A tryptophan on one of the target's helices is the landmark of this site, which also takes in a nearby β-strand and several charged loop residues. The target is a bacterial polymerase nucleotidyl transferase domain-containing protein, possibly just one domain of it, and the binder is a 66-residue minibinder. Every structure and outcome here is computed, and none is measured.

Target sequence: MVDMAEIQALTDRIAVEFRPERIILFGSHAWGTATPDSDVDLLVVLPFEGKTWRMASEIRKRTRPGFPMDLLVRTPQQVRQQLCRVDPFLSEITREGRVLYEARDAAVGRQGGRRLPHGVP

Starting binder sequence: SDDILEVLLEVRLRGGRRRYPLRSVPESELPFYDFFVVLRLRDGRTFSMRFSDLDEAREAYEELRR

Predicted starting complex, target first:
């Protein structure tokens, strides 16, 4: 399994380079079931135009992950649309995943109304 | 790019655990699968991108292997 310190270091690089809305760890590393051969599963939510896989490829090139991983990239609109359709995969990630990064503006502006994250004046 | 050794196109049944080469699955069964474009890097690491749409996965596969 990959050390959480390594995962957090990658998360910090992605946050600096891309300023995402959120980064969510999911899969075995988030649920405590990782084995030595488990990949790290990340969802990165950020605004962008064009193909999601081009954004994923750009994130890889600029942050150079040091471990095997699966990267999922979505815009905030794509996340909202998929959750409205009750997509079971994305629902599991957003409900059961571990949020490793969340932009302050995104946390404050969340429409759920229940969030009072750090930094709310 | 220079750091990519090989690009693979793999599939996994939704709810399943094992990945297979795309060509090992009959075309009529593909709607039950998710698709993965896997980059094997020269340093031995892998990086995967997951797709629910085969046409998108193929487009990524073809572009990334150039």
């Amino acid at each position: 399994m990959v050390d959480m310190a390594e995962i957090q270091a990658l998360t910090d690089r992605i946050a600096v380079e891309f300023r995402p809305e959120r980064i969510i760890l999911f899969g075995s590393h988030a649920w405590g079931t990782a084995t030595p051969d488990s990949d790290v599963d990340l969802l990165v939510v950020l605004p962008f135009e064009g193909k999601t896989w081009r954004m994923a490829s750009e994130i890889r090139k600029r942050t150079r992950p040091g471990f095997p991983m699966d990267l999922l990239v979505r815009t905030p609109q794509q996340v909202r649309q998929q959750l409205c359709r009750v997509d079971p995969f994305l629902s599991e990630i957003t409900r059961e995943g571990r949020v490793l990064y969340e932009a302050r503006d995104a946390a404050v502006g969340r429409q759920g109304g229940r969030r009072l994250p750090h930094g709310v004046p | 790019s220079d750091d990519i050794l090989e690009v693979l196109l793999e599939v996994r049944l939704r709810g399943g655990r094992r990945r297979y080469p795309l060509r090992s699955v009959p075309e009529s069964e593909l709607p039950f699968y998710d698709f993965f474009v896997v980059l094997r890097l020269r340093d031995g690491r892998t990086f995967s991108m997951r797709f629910s749409d085969l046409d998108e996965a193929r487009e990524a596969y073809e572009e990334l292997r150039r």

In the starting model, the binder's third strand pairs with the backbone of target Met69 and Leu71, while its second helix rests against the tryptophan, target Trp53. Each round edits the incumbent, meaning the best design so far, and is judged against it.

## Round 1: R50I

R50I, in the binder's third strand, is superior by the score and gives a new incumbent. The arginine lay against target Phe89. The isoleucine instead touches target Asp70, Leu71 and Leu72, and its backbone hydrogen-bonds to Leu71. A β-branched hydrophobic residue suits a strand, so the gain probably reflects longer, better-packed pairing, although contacts also shift around binder Met49, Glu59 and Glu63.

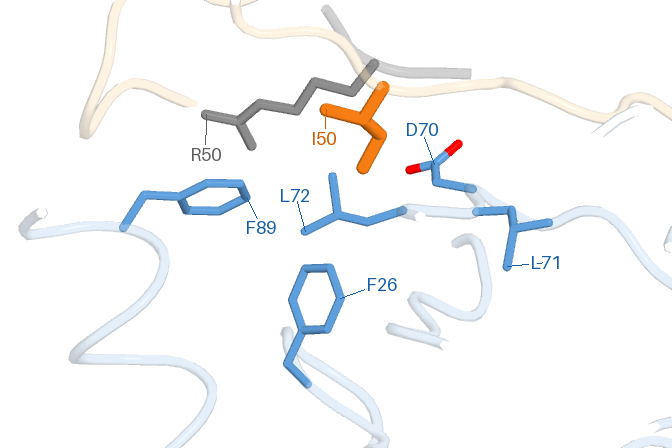
R50I is shown with the old side chain in gray, the new one in orange, and target residues including Asp70, Leu71, Leu72 and Phe89 in blue. These views use one predicted model apiece and draw its polar contacts as dashes; the text counts only contacts that most of the models share.

## Round 2: F36V

The calculation disfavors F36V, in the second strand, so it is dropped. The phenylalanine only grazed target Asp70, and the valine has no consistent target contact. Binder Arg12 gains a salt bridge to Asp70, but binder Ile50 stops packing against target Leu71. The ring may matter indirectly, by supporting the binder's sheet.

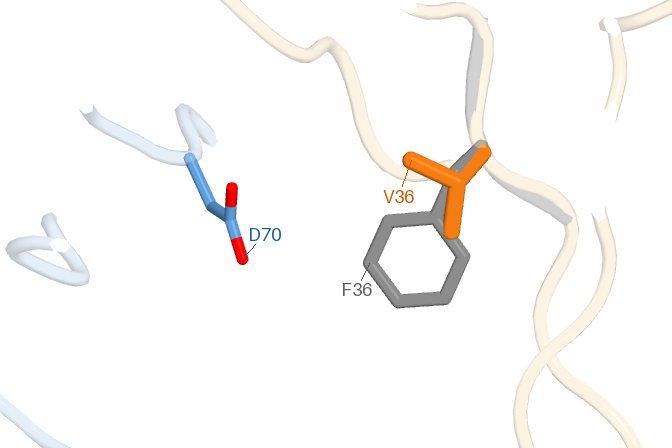
F36V is shown beside target Asp70.

## Round 3: F47Y

F47Y is far inferior by the score, and the incumbent stands. This third-strand phenylalanine sits among target Arg60, Pro65, Met69 and Leu71. Tyrosine adds a hydrogen bond to the Pro65 backbone but loses Leu71, and binder Arg45 and Ile50 lose packing too. Accommodating the hydroxyl plausibly displaces the ring in a largely nonpolar pocket, at a cost the new bond cannot repay.

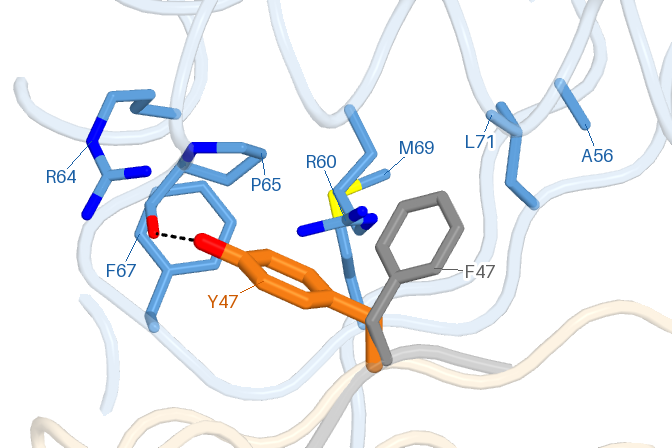
F47Y appears among target residues including Arg60, Pro65, Met69 and Leu71.

## Round 4: F36Y, L39F and E56R

Together, F36Y, L39F and E56R are strongly disfavored by the calculation, and none is kept. In the incumbent's second strand, Phe36 brushes target Asp70 and Leu39 leans on target Arg60, while Glu56 in its second helix hydrogen-bonds to target Thr52. The edited binder cannot be placed reliably, so there are no new contacts to interpret and no single edit to blame.

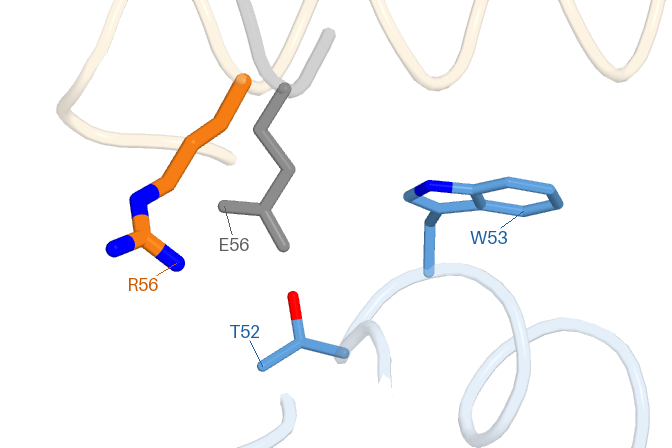
E56R is drawn with target Thr52 and Trp53.

## Round 5: A60V

A60V, in the second helix, proves far inferior by the score and is discarded. Both alanine and valine touch target Trp53. With valine, however, binder Phe47 loses its packing against target Pro65, as does binder Glu59 against target Lys51, and binder Arg45 approaches the like-charged target Arg64. Valine is bulkier and less suited to a helix, so it may nudge the binder out of position.

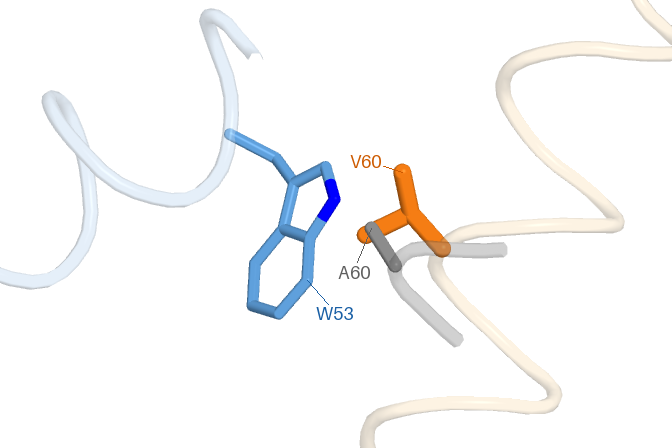
A60V is shown next to target Trp53.

## Round 6: I4Q, L39W and F47W

The combination of I4Q, L39W and F47W is heavily disfavored by the calculation and is set aside. Binder Ile4, in a loop, only skims target Arg60, whereas strand residues Leu39 and Phe47 both press against it. No trustworthy arrangement emerges for the variant. The tryptophans may overcrowd this region, but their effects are not separated from each other or from I4Q.

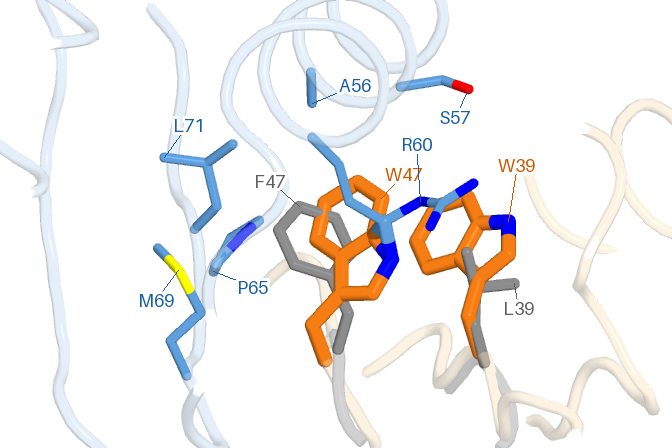
F47W and L39W appear with target residues including Arg60, Pro65, Met69 and Leu71.

## Round 7: I4E

By the score, I4E is inferior, so the binder keeps Ile4. A glancing contact with target Arg60 becomes a salt bridge, and the contacts do not explain the decline. In general, an exposed charge pair need not be a net gain, because water already solvates both partners well.

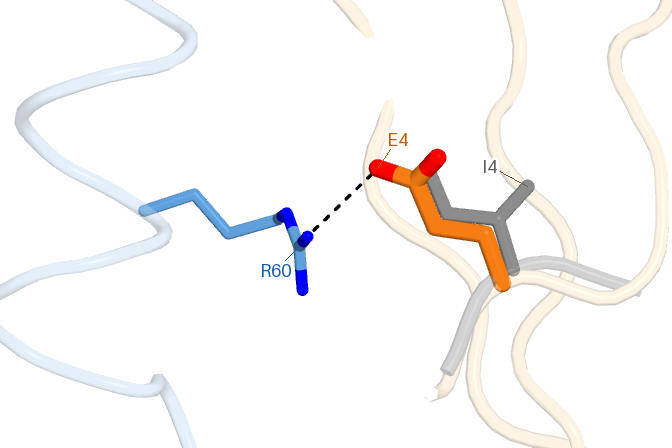
I4E is drawn beside target Arg60.

## Round 8: R45I

The calculation favors R45I, in the third strand, and the edit is carried forward. The arginine rested on target Gly66, and the isoleucine keeps that contact while also reaching target Phe67. A compact, nonpolar side chain with a preference for strands seems to suit this uncharged stretch of target loop better than a long, charged one.

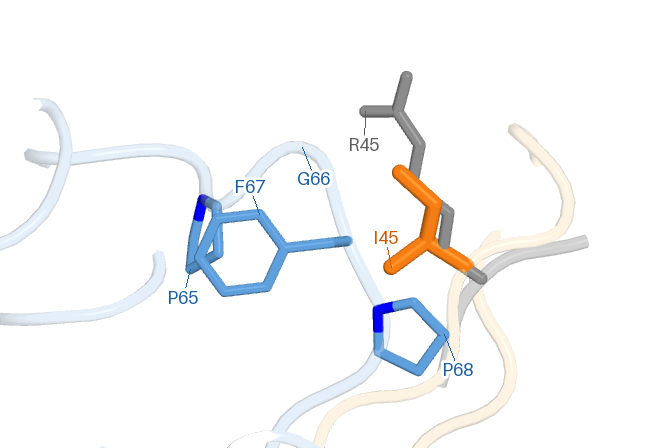
R45I is shown with target Pro65, Gly66, Phe67 and Pro68.

## Round 9: T46I, S52E and E63G

With T46I, S52E and E63G, the design is superior by the score, and all three edits enter the incumbent. Binder position 46 keeps its backbone hydrogen bond to target Met69. In the loop after the third strand, Ser52 scarcely reached target Arg74. Glu52 forms a salt bridge with it, hydrogen-bonds to target Gln82 and lies against target Phe89, though it comes near the like-charged target Asp87.

In the second helix, Gly63 gives up most of the glutamate's contact with target Trp53. Binder Ser48 also loses its hydrogen bond to target Asp70. The new polar contacts could outweigh these losses, but the credit belongs to the set.

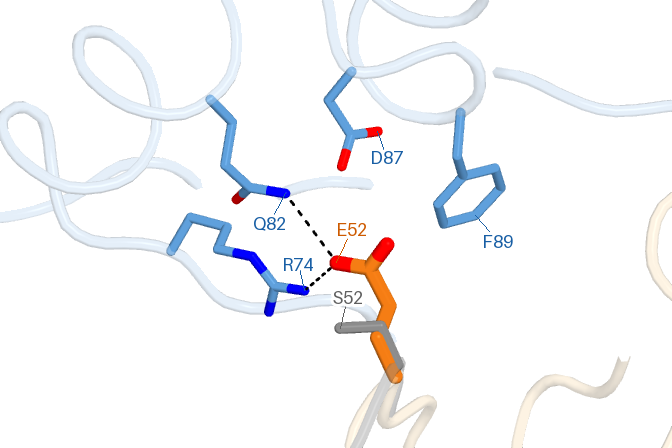
S52E appears among target Arg74, Gln82, Asp87 and Phe89.

## Round 10: E52D

E52D comes out about level by the score, and the incumbent retains Glu52. The shorter aspartate preserves the salt bridge to target Arg74, the hydrogen bond to target Gln82 and the proximity to target Asp87, but no longer touches target Phe89. This suggests that the carboxylate matters more here than the extra packing.

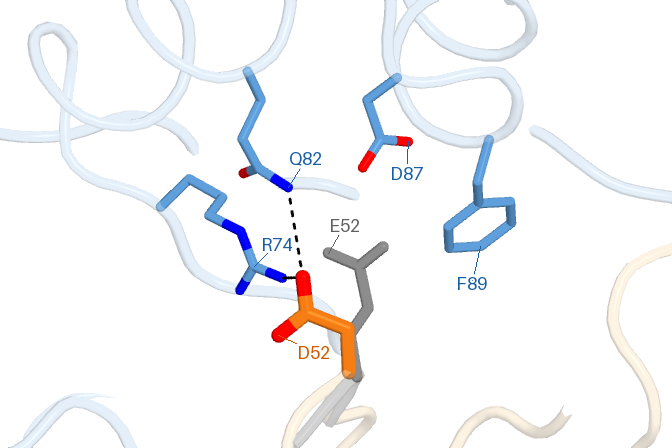
E52D is drawn with target Arg74, Gln82, Asp87 and Phe89.

## Round 11: I46Y, F47R and I50P

I46Y, F47R and I50P, all in the third strand, are jointly far inferior by the score and are rejected. In the incumbent, Ile46 and Ile50 bond to the backbones of target Met69 and Leu71, and Phe47 fills its pocket. The variant has no dependable placement. Proline lacks the amide hydrogen used in strand pairing, and arginine would bring positive charge toward target Arg60, so either could contribute.

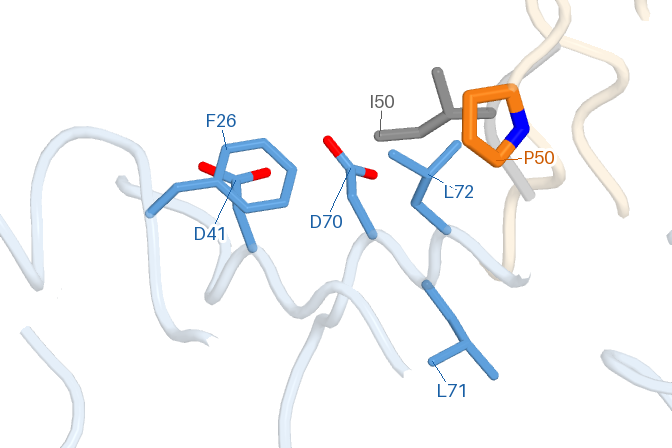
I50P is shown with target Phe26, Asp41, Asp70, Leu71 and Leu72.

## Round 12: F51L

The calculation strongly disfavors F51L, and the third strand keeps its phenylalanine. Leucine still touches target Trp53, but the surrounding interface rearranges. Binder Arg19 loses its salt bridge to target Asp39, and binder Leu39 and Ile50 stop packing against target Arg60 and Leu71, respectively. New salt bridges from binder Arg17 to target Asp41 and Asp70 do not compensate, nor does binder Arg12 meeting target Phe89. An aromatic ring against Trp53 may help set the binder's orientation.

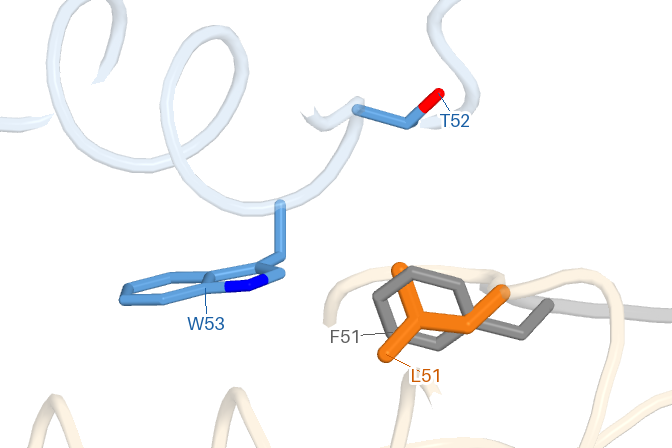
F51L appears beside target Thr52 and Trp53.

## Round 13: I50F

I50F is inferior by the score and is not adopted. The incumbent's Ile50 nestles against target Phe26, Asp70, Leu71 and Leu72. Phenylalanine keeps the backbone bond to Leu71 but packs only against Leu72 and target Phe89, which binder Glu52 no longer touches. Binder Ser48 regains its hydrogen bond to target Asp70. Like the original arginine, the ring seems too long to settle closely over the target strand.

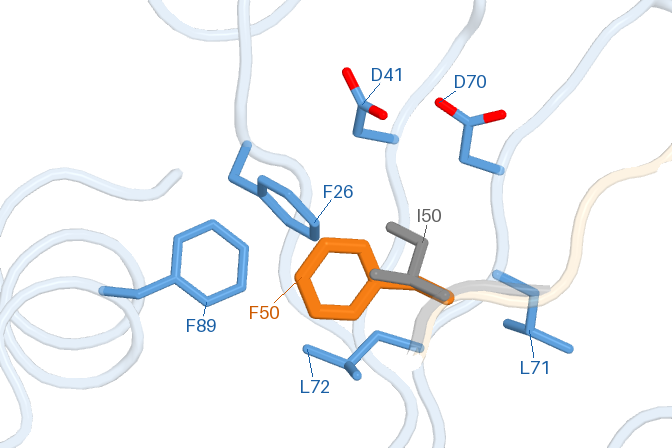
I50F is drawn among target residues including Phe26, Asp70, Leu71, Leu72 and Phe89.

## Round 14: I45L, I46V and S48L

Made together, I45L, I46V and S48L are strongly disfavored by the calculation, leaving the incumbent in place. Locally, little changes: Leu45 adds target Pro68 to its contacts, Val46 and Leu48 keep the strand pairing, and Leu48 lies on target Asp70 as the serine did. However, binder Arg19 loses its salt bridge to Asp70, and binder Ile50 its packing against target Leu71. A greasy leucine may crowd the aspartate, though S48L is not tested alone.

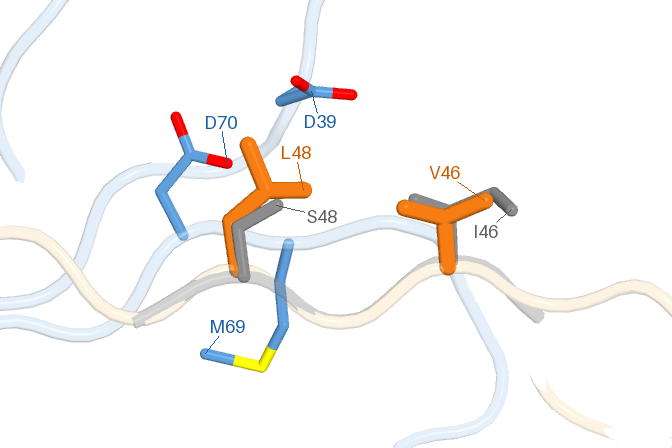
S48L and I46V are shown with target Asp39, Met69 and Asp70.

## Round 15: R19L, L39E and E59Q

The design with R19L, L39E and E59Q is far inferior by the score and goes no further. In the incumbent, loop residue Arg19 forms salt bridges with target Asp39 and Asp70, Leu39 rests on target Arg60, and Glu59 pairs with target Lys51. The edits remove complementary charges and put an acid in a packing position. Any of these might hurt, but the modelled complex is too uncertain to say which.

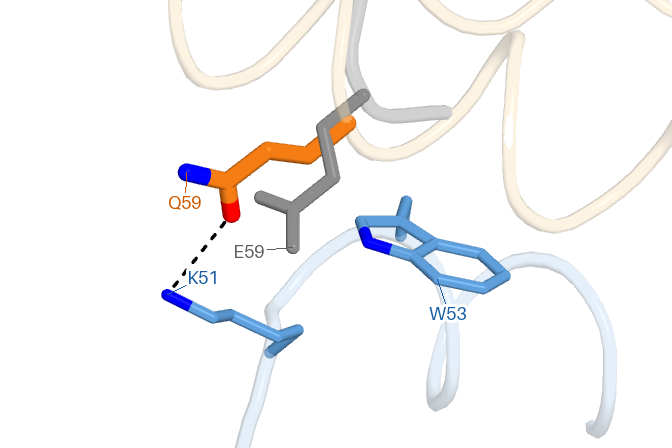
E59Q appears with target Lys51 and Trp53.

## Round 16: S1D, I45P and I46T

S1D, I45P and I46T leave the score essentially unchanged, so the incumbent stays. At the binder's N-terminus, Asp1 forms a salt bridge with target Arg60 where serine had no lasting contact. Pro45 keeps target Gly66 and Phe67 and adds Pro68, while Thr46 preserves the backbone bond to target Met69. This end of the third strand appears tolerant, although opposing effects could be cancelling.

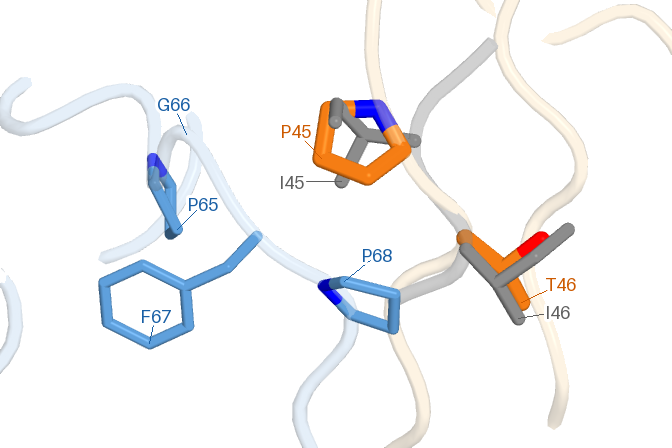
I45P and I46T are drawn with target Pro65, Gly66, Phe67 and Pro68.

## The resulting design

The best design overall is the incumbent from round 9, carrying R45I, T46I, R50I, S52E and E63G. It is far superior to the starting binder by the score, and its interface is predicted with confidence.

Final binder sequence: SDDILEVLLEVRLRGGRRRYPLRSVPESELPFYDFFVVLRLRDGIIFSMIFEDLDEAREAYEGLRR

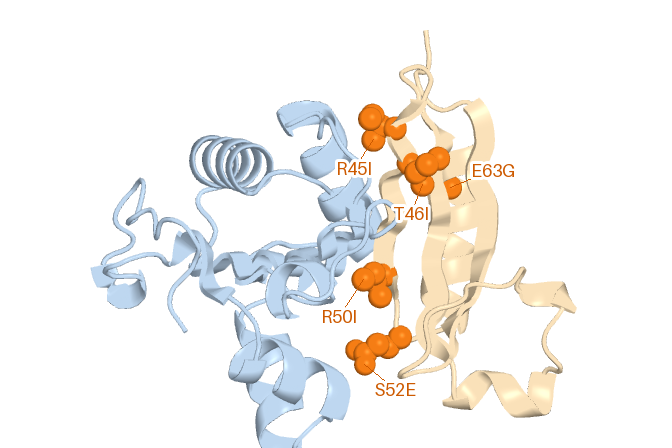
The whole final complex is shown with the target in pale blue, the binder in pale orange and the side chains that differ from the start as orange spheres.

## What this target wants

The predictions favor a binder strand that pairs with target Met69 and Leu71 through the backbone of binder positions 46, 48 and 50. Along it, they prefer well-fitted nonpolar side chains: isoleucine at 45 against the target loop, phenylalanine at 47 in the pocket and isoleucine at 50 over the target strand. Around target Trp53, they favor an aromatic Phe51 and a small Ala60 on the binder, with Met49 and Leu64 completing the packing.

At the edges, the favored design matches charges. Either acidic residue serves at binder position 52, facing target Arg74 and Gln82. Binder Arg19 meets target Asp39 and Asp70, and binder Glu59 meets target Lys51, though neither is tested alone.

The predictions argue against tyrosine at binder position 47, a long side chain at 50, leucine at 51, and valine at 36 or 60. They also caution against trading nonpolar fit for a new hydrogen bond or salt bridge: several disfavored designs gain such a bond while losing the packing of binder Ile50 against target Leu71.